# Shaping a minibinder for ornithine carbamoyltransferase

A cysteine, flanked by aromatic side chains, marks this largely helical site on ornithine carbamoyltransferase, the enzyme that makes citrulline.

Target sequence: MKRDFLQITDFSRDELFALFALCAELKAKTKARQQHHLLKGQTLAMLFQKPSTRTRVSFEVGMYQLGGHALYLSPAEIGLGSRESVADVARVLSRFNDGIMARVFGHAIVEELAETASVPVINGLSDLTHPCQVLGDLFTACEHKGRYENFKVAYIGDGNNVTNSWMNLAALLHLDLRIACPPGYEPNMNLLEKAKAAKKSDISIYHDPFAAIRDADIVYTDVWASMGQEDEAAARKKIFAPYQVNKKLLTAAANDCIVEHCLPAHRGDEITDEVIDGAHSVVFDQAENRLHIQKAILVTLMR

Starting binder, with 69 residues and three helices: QRRRLRLEFFEEAAENFPNMLLDYRRNPGSFTDPGISRFLRRFLKNFRSEDELREYYREFRRDLRREFR

Co-folded model of the target and the binder:
């Protein structure tokens, strides 16, 4: 029986901690140049509706380091849902490969892939959630703080798929999650209600970023206009201007806070050069940990 | 068969990580990457002794087994 990974809540709390233990082991082996071919001879099909260099490179390098091979299927080559149905693509690729990773617009597409494929399906990103990113971001926080939960997390910005993934984490782990966003830019309300109903975390919406960031251990931000919102970018700059992570705002966070951003950053918009290049920033540790957490996910699902 | 193998792998990971923490405690110089060294050093602070670390991960492995019943 195969398991898929479409969102963080597909794993239990204890399964996440075991995944992080594996991530730590794989990272240590990679840094020590020790071979770890846990997926020797296996293949991963990588389906993209929109190109992404970081997603492609991290999964491709990850499969190589695990002793397997990744196959890039560009938007032009695959055409999911146009002339070839999502289900037929899933069935054929299951016959050729040991796993499928998909980066899609609509979350329903990765759900259909998972339902019809006979091999594990990994959500590389969808409009609803970005699970690999946020797991890697929590792993990075653990590297700096020595624990996986009991964080005061201030997410400052747009209620997007990254925010939704932090709410999924808050449904499994104990967090104090504070989301500061302009009125009308809140995260997915169904996911918020589910996360609150799990009774694991305190989750609060703020419209004042100074109130949200108070004593935060983790200060997280992202672009103000996500993929598919490019037409709105100018209007969003005006609306989100009070939500910039800058040195003044950061003074209200904990003295030892870390600052996270999933990159690429629009420097001068959601985050200033001074902060992203500053002593609290862990954005490049975060970027590296995409590789390590994704390798742990691949091993967990495909081996 | 795949479910059994996946459970065993989670249990193996939960055994390997505490061994890595103990290796660091015994010889910190064997981990030359600054990020890994910082991580292991800070994570070890959660445990007063080797016995406490082993008991924590023994209980964690038992919890994993209960989830697959």

Every structure and every verdict on binding here comes from computation, not measurement. Each design adds substitutions to the reference, meaning the best binder so far, and is compared with it. Substituted positions always belong to the binder.

## Design 1

What do R38L and F43Y do in helix 2? R38 forms a salt bridge with target D285 and a hydrogen bond with H144, while F43 rests against target C142, G146 and Y148.

Prediction: Predicted affinity decreases sharply. The binder cannot be placed reliably, and either the loss of arginine's polar contacts or the added hydroxyl could be responsible.

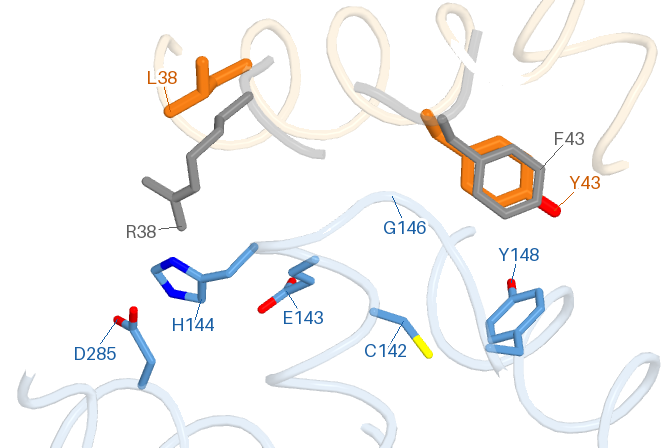
R38L and F43Y, with old side chains gray and new ones orange, near target C142, H144, Y148 and D285 in blue. In every panel, a dashed line is a polar contact in that particular model; a bond that most other predictions lack is treated as absent in the text.

## Design 2

What if F43Y is paired with M20L, replacing a helix 1 methionine that lies against target A24 and E25?

Prediction: This design also underperforms badly in silico, with no dependable pose. Suspicion falls on the shared F43Y, whose hydroxyl may fit poorly near target C142, though neither design isolates it.

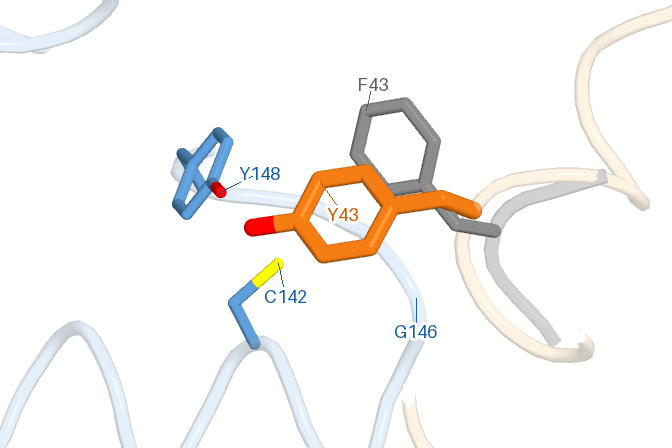
F43Y, overlaid on the reference pose, beside target C142, G146 and Y148.

## Design 3

How does R42N fare, given that this helix 2 arginine leans on target H144 and hydrogen-bonds to its backbone?

Prediction: R42N is predicted to stabilize the complex and enters the reference. Asparagine bonds to the backbone of both target E143 and H144, although binder R38 loses its bond to H144. A short amide probably matches this stretch of backbone better than a long, flexible arginine.

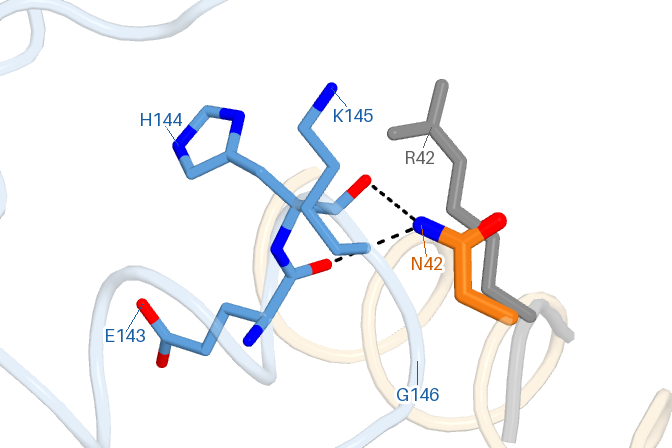
R42N beside target E143, H144, K145 and G146.

## Design 4

What follows from D63N and F68P in helix 3, where D63 sits near the like-charged target D14 and F68 grazes target E15?

Prediction: Predicted affinity is essentially unchanged, and the reference stays. N63 only brushes target D14, and P68 makes no lasting contact. Relief of repulsion might offset a helix-straining proline, or both may matter little.

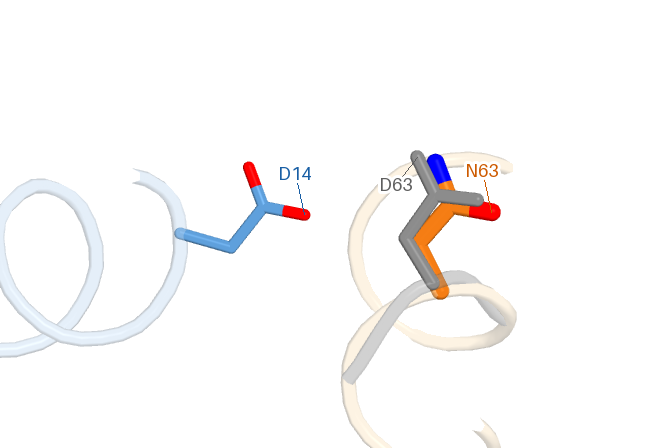
D63N beside target D14.

## Design 5

What is the effect of F10R with D63E? In helix 1, F10 nestles against target E15, A18 and T300, while D63 neighbors target D14.

Prediction: By the model, this design is far less likely to bind, and its placement is uncertain. Arginine may bring charge where nonpolar packing is needed, though the longer acid at 63 could contribute.

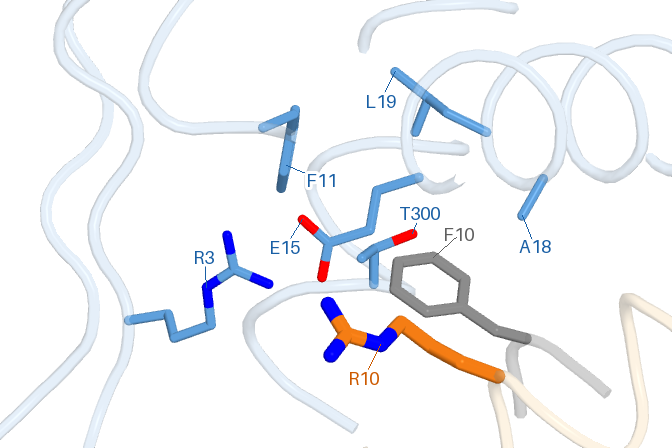
F10R among target E15, A18, L19 and T300.

## Design 6

How do L5K and F39L compare with the reference? L5 in helix 1 has no regular partner, while F39 in helix 2 sits among target A24, F139, C142 and E143.

Prediction: The pair outperforms it in silico and is carried forward. L39 keeps the same partners, K5 skims target R303, and binder D33 regains a salt bridge to target K31. Leucine may fit the hollow more comfortably, but its share cannot be separated from lysine's.

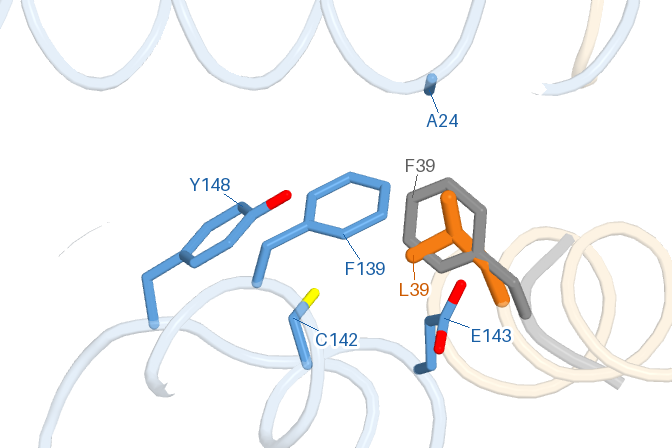
F39L among target A24, F139, C142 and E143.

## Design 7

What happens with A13I and F60H? A13 in helix 1 touches target A21 and L22, and F60 in helix 3 covers target D14, F17 and A18.

Prediction: Together they are predicted to destabilize the complex severely, and no reliable pose emerges. Isoleucine may crowd closely spaced helices, histidine may be too polar for its patch, or both.

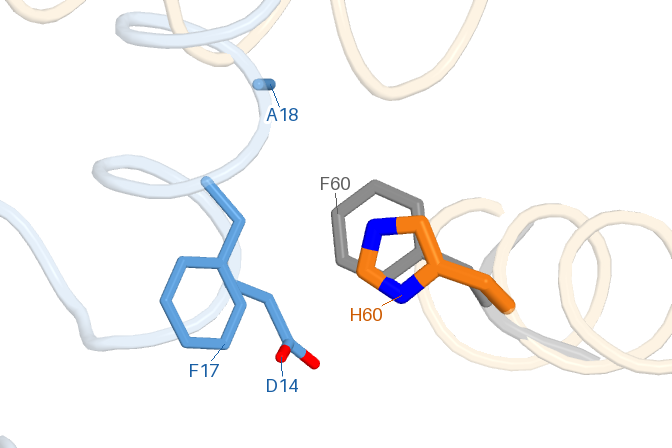
F60H, overlaid on the reference pose, near target D14, F17 and A18.

## Design 8

How does I36V, which trims a helix 2 side chain resting on target K27 and A28, affect the complex?

Prediction: Predicted affinity decreases steeply. Valine touches the same residues, so the contacts do not explain the drop. Isoleucine's extra carbon may simply fill the space better.

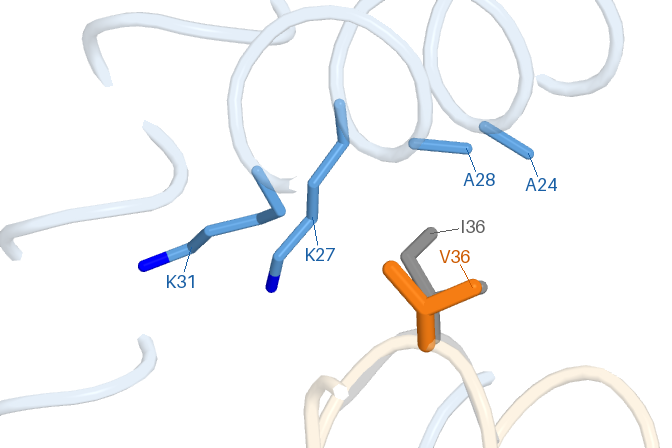
I36V near target A24, K27, A28 and K31.

## Design 9

What about L39I, which puts an isomer in place of the leucine contacting target A24, F139, C142 and E143?

Prediction: The design underperforms by a wide margin in silico and cannot be positioned with confidence. Since phenylalanine and leucine are both accommodated, the likely problem is isoleucine's branch next to the helix backbone.

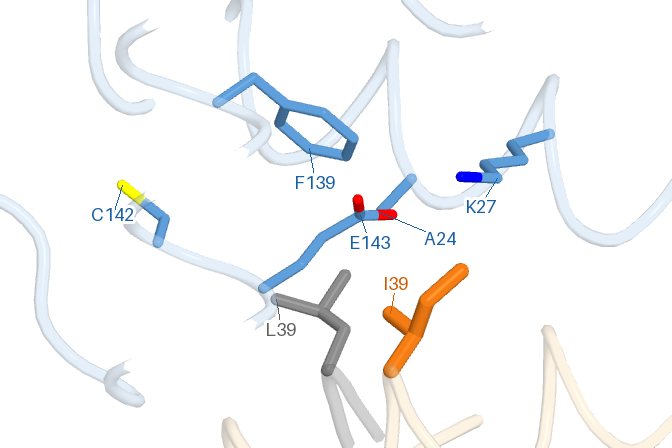
L39I among target A24, F139, C142 and E143.

## Design 10

What comes of G35S and F68Y? G35 in helix 2 scarcely reaches target K27 and E143, while F68 in this reference lies against target E15.

Prediction: Predicted affinity increases, and both substitutions join the reference. S35 hydrogen-bonds to target K27, while Y68 keeps the ring's packing and bonds to target R3 and E15. Each new hydroxyl finds a charged partner, so either or both may help.

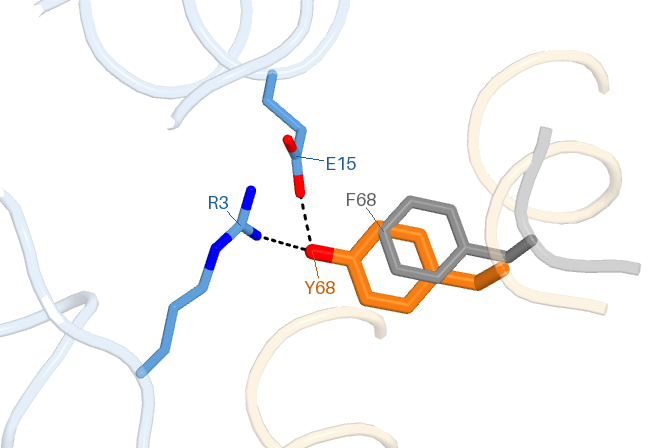
F68Y beside target R3 and E15.

## Design 11

How do R4E in helix 1 and F31Y in the following loop fare, when neither original residue consistently meets the target?

Prediction: The model finds binding about as likely as before, so neither is kept. E4 stays out of contact and Y31 merely grazes target A28, probably too little to matter.

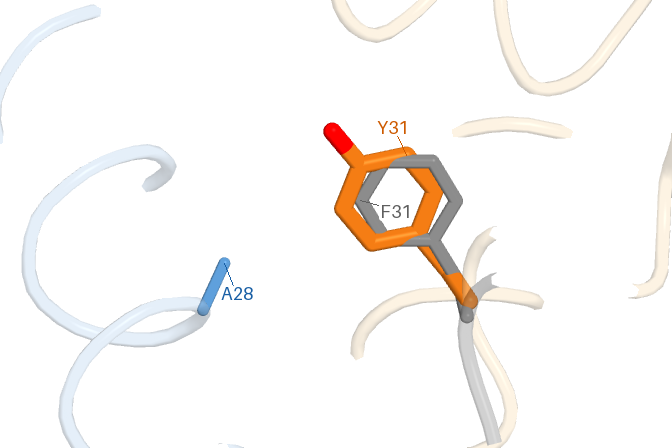
F31Y near target A28.

## Design 12

What do R6L and F43I bring? R6 in helix 1 touches target T300 and the like-charged R3, and F43 meets target C142 and Y148.

Prediction: The design roughly ties in silico and is not adopted. L6 keeps its partners without the repulsion, I43 trades target Y148 for G146, and binder R2 gains bonds to the target backbone. Binder Y68 loses its bond to target R3, so gains and losses may cancel.

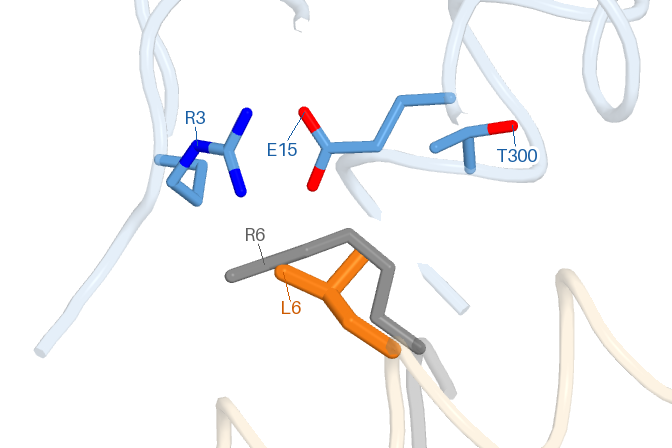
R6L near target R3, E15 and T300.

## Design 13

What results from E12A, at a helix 1 position without steady contacts, plus F60K, replacing the ring over target D14, F17 and A18?

Prediction: Binding becomes less likely, by the model. K60 retains packing only with target F17 and approaches the positive target R13. Lost nonpolar coverage and repulsion are plausible causes, although E12A cannot be excluded.

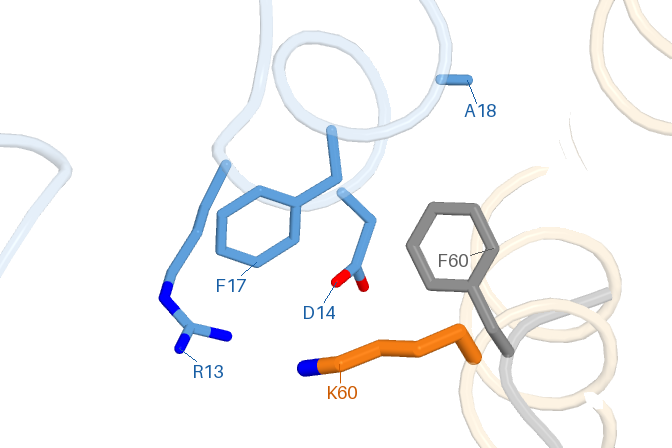
F60K near target R13, D14, F17 and A18.

## Design 14

What does D23A do by removing a helix 1 charge with no lasting target partner?

Prediction: Predicted affinity holds about level, and the reference stands. Alanine likewise makes no steady contact, suggesting that this position lies outside the interface.

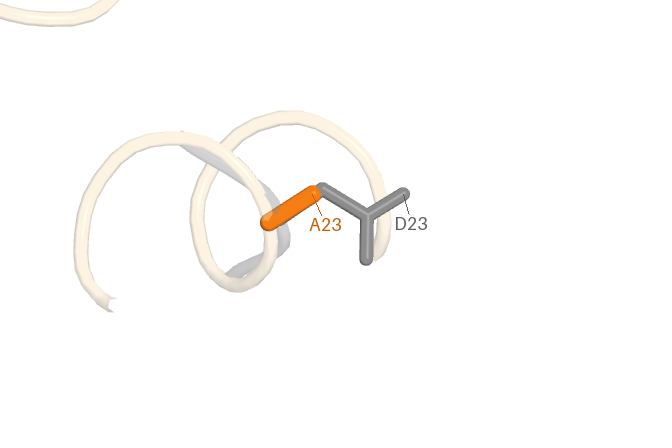
D23A, with no target residue near enough to draw.

## Design 15

How does R2I combine with S35Y? R2 in helix 1 lightly brushes target M1, K2, P120 and L301, and S35 hydrogen-bonds to target K27.

Prediction: The combination is predicted to destabilize the complex greatly, leaving no trustworthy pose. A position that accepts glycine and serine may lack room for tyrosine, but R2I could also contribute.

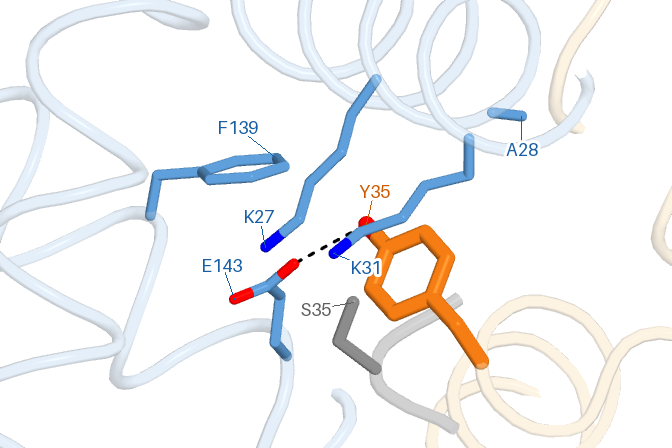
S35Y near target K27, A28, K31, F139 and E143.

## Design 16

What changes with R6Y and E67D? R6 contacts target R3 and T300, while E67 in helix 3 hydrogen-bonds to target S12 near the acidic D14 and E15.

Prediction: This pair underperforms in silico. Y6 bonds to the backbone of target R3 but leaves T300, and D67 keeps the bond to target S12. With other contacts gained nearby, the interface offers no clear explanation.

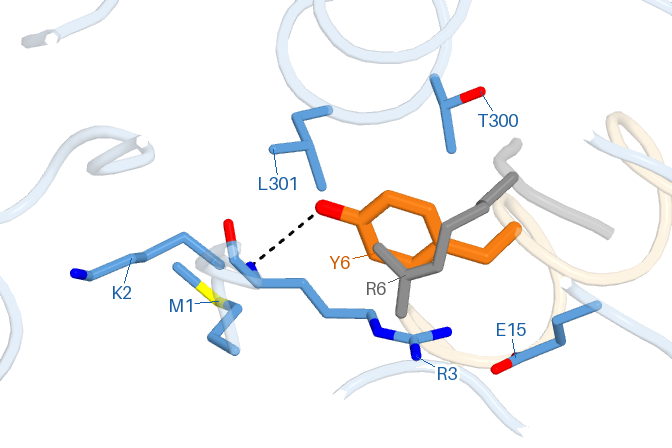
R6Y near target M1, K2, R3 and T300.

## Design 17

Where do F43L and L64A lead, given that F43 lies against target C142 and Y148, and L64 in helix 3 against target D14?

Prediction: Predicted affinity decreases. L43 exchanges target Y148 for G146, A64 loses contact, and binder F9 shifts off target V299 and R303. Isoleucine makes the same exchange at 43 in design 12 without a net penalty, hinting at L64A, though neither substitution is isolated.

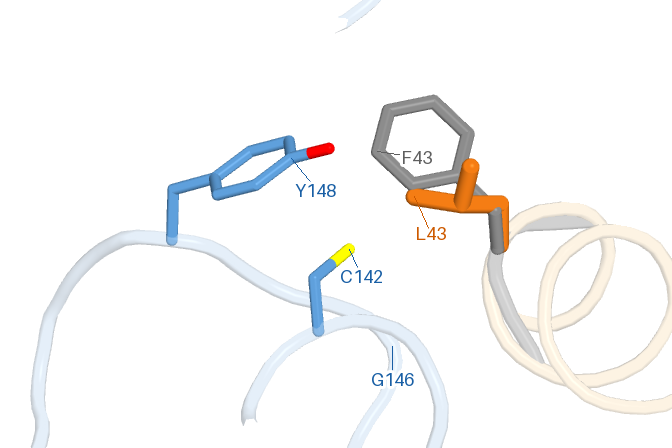
F43L beside target C142, G146 and Y148.

## Which design comes out best?

Design 10, carrying L5K, G35S, F39L, R42N and F68Y, far outperforms the start in silico and has a confidently modelled interface.

Final sequence: QRRRKRLEFFEEAAENFPNMLLDYRRNPGSFTDPSISRLLRNFLKNFRSEDELREYYREFRRDLRREYR

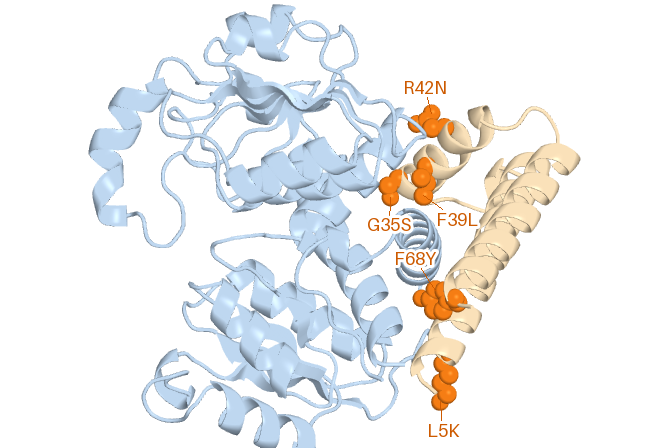
The final complex, with the target pale blue, the binder pale orange and side chains that differ from the start as orange spheres.

## What does this target want from a binder?

The predictions favor closely fitted nonpolar side chains on all three helices. Binder L39 and F43 meet the patch around target C142, and binder I36 rests on target K27 and A28. Binder F9, F10, A13, F17 and F60 line the target helix bearing A18 and L22.

Around this core, they favor neutral hydrogen-bonding groups: asparagine at 42 for the target backbone, and serine at 35 together with tyrosine at 68 for charged partners.

The clearest things to avoid are valine at 36 and isoleucine at 39, conservative as both appear. Paired substitutions argue more tentatively against tyrosine at 43, bulk at 13 or 35, polar or charged replacements at 10 or 60, and shortening L64.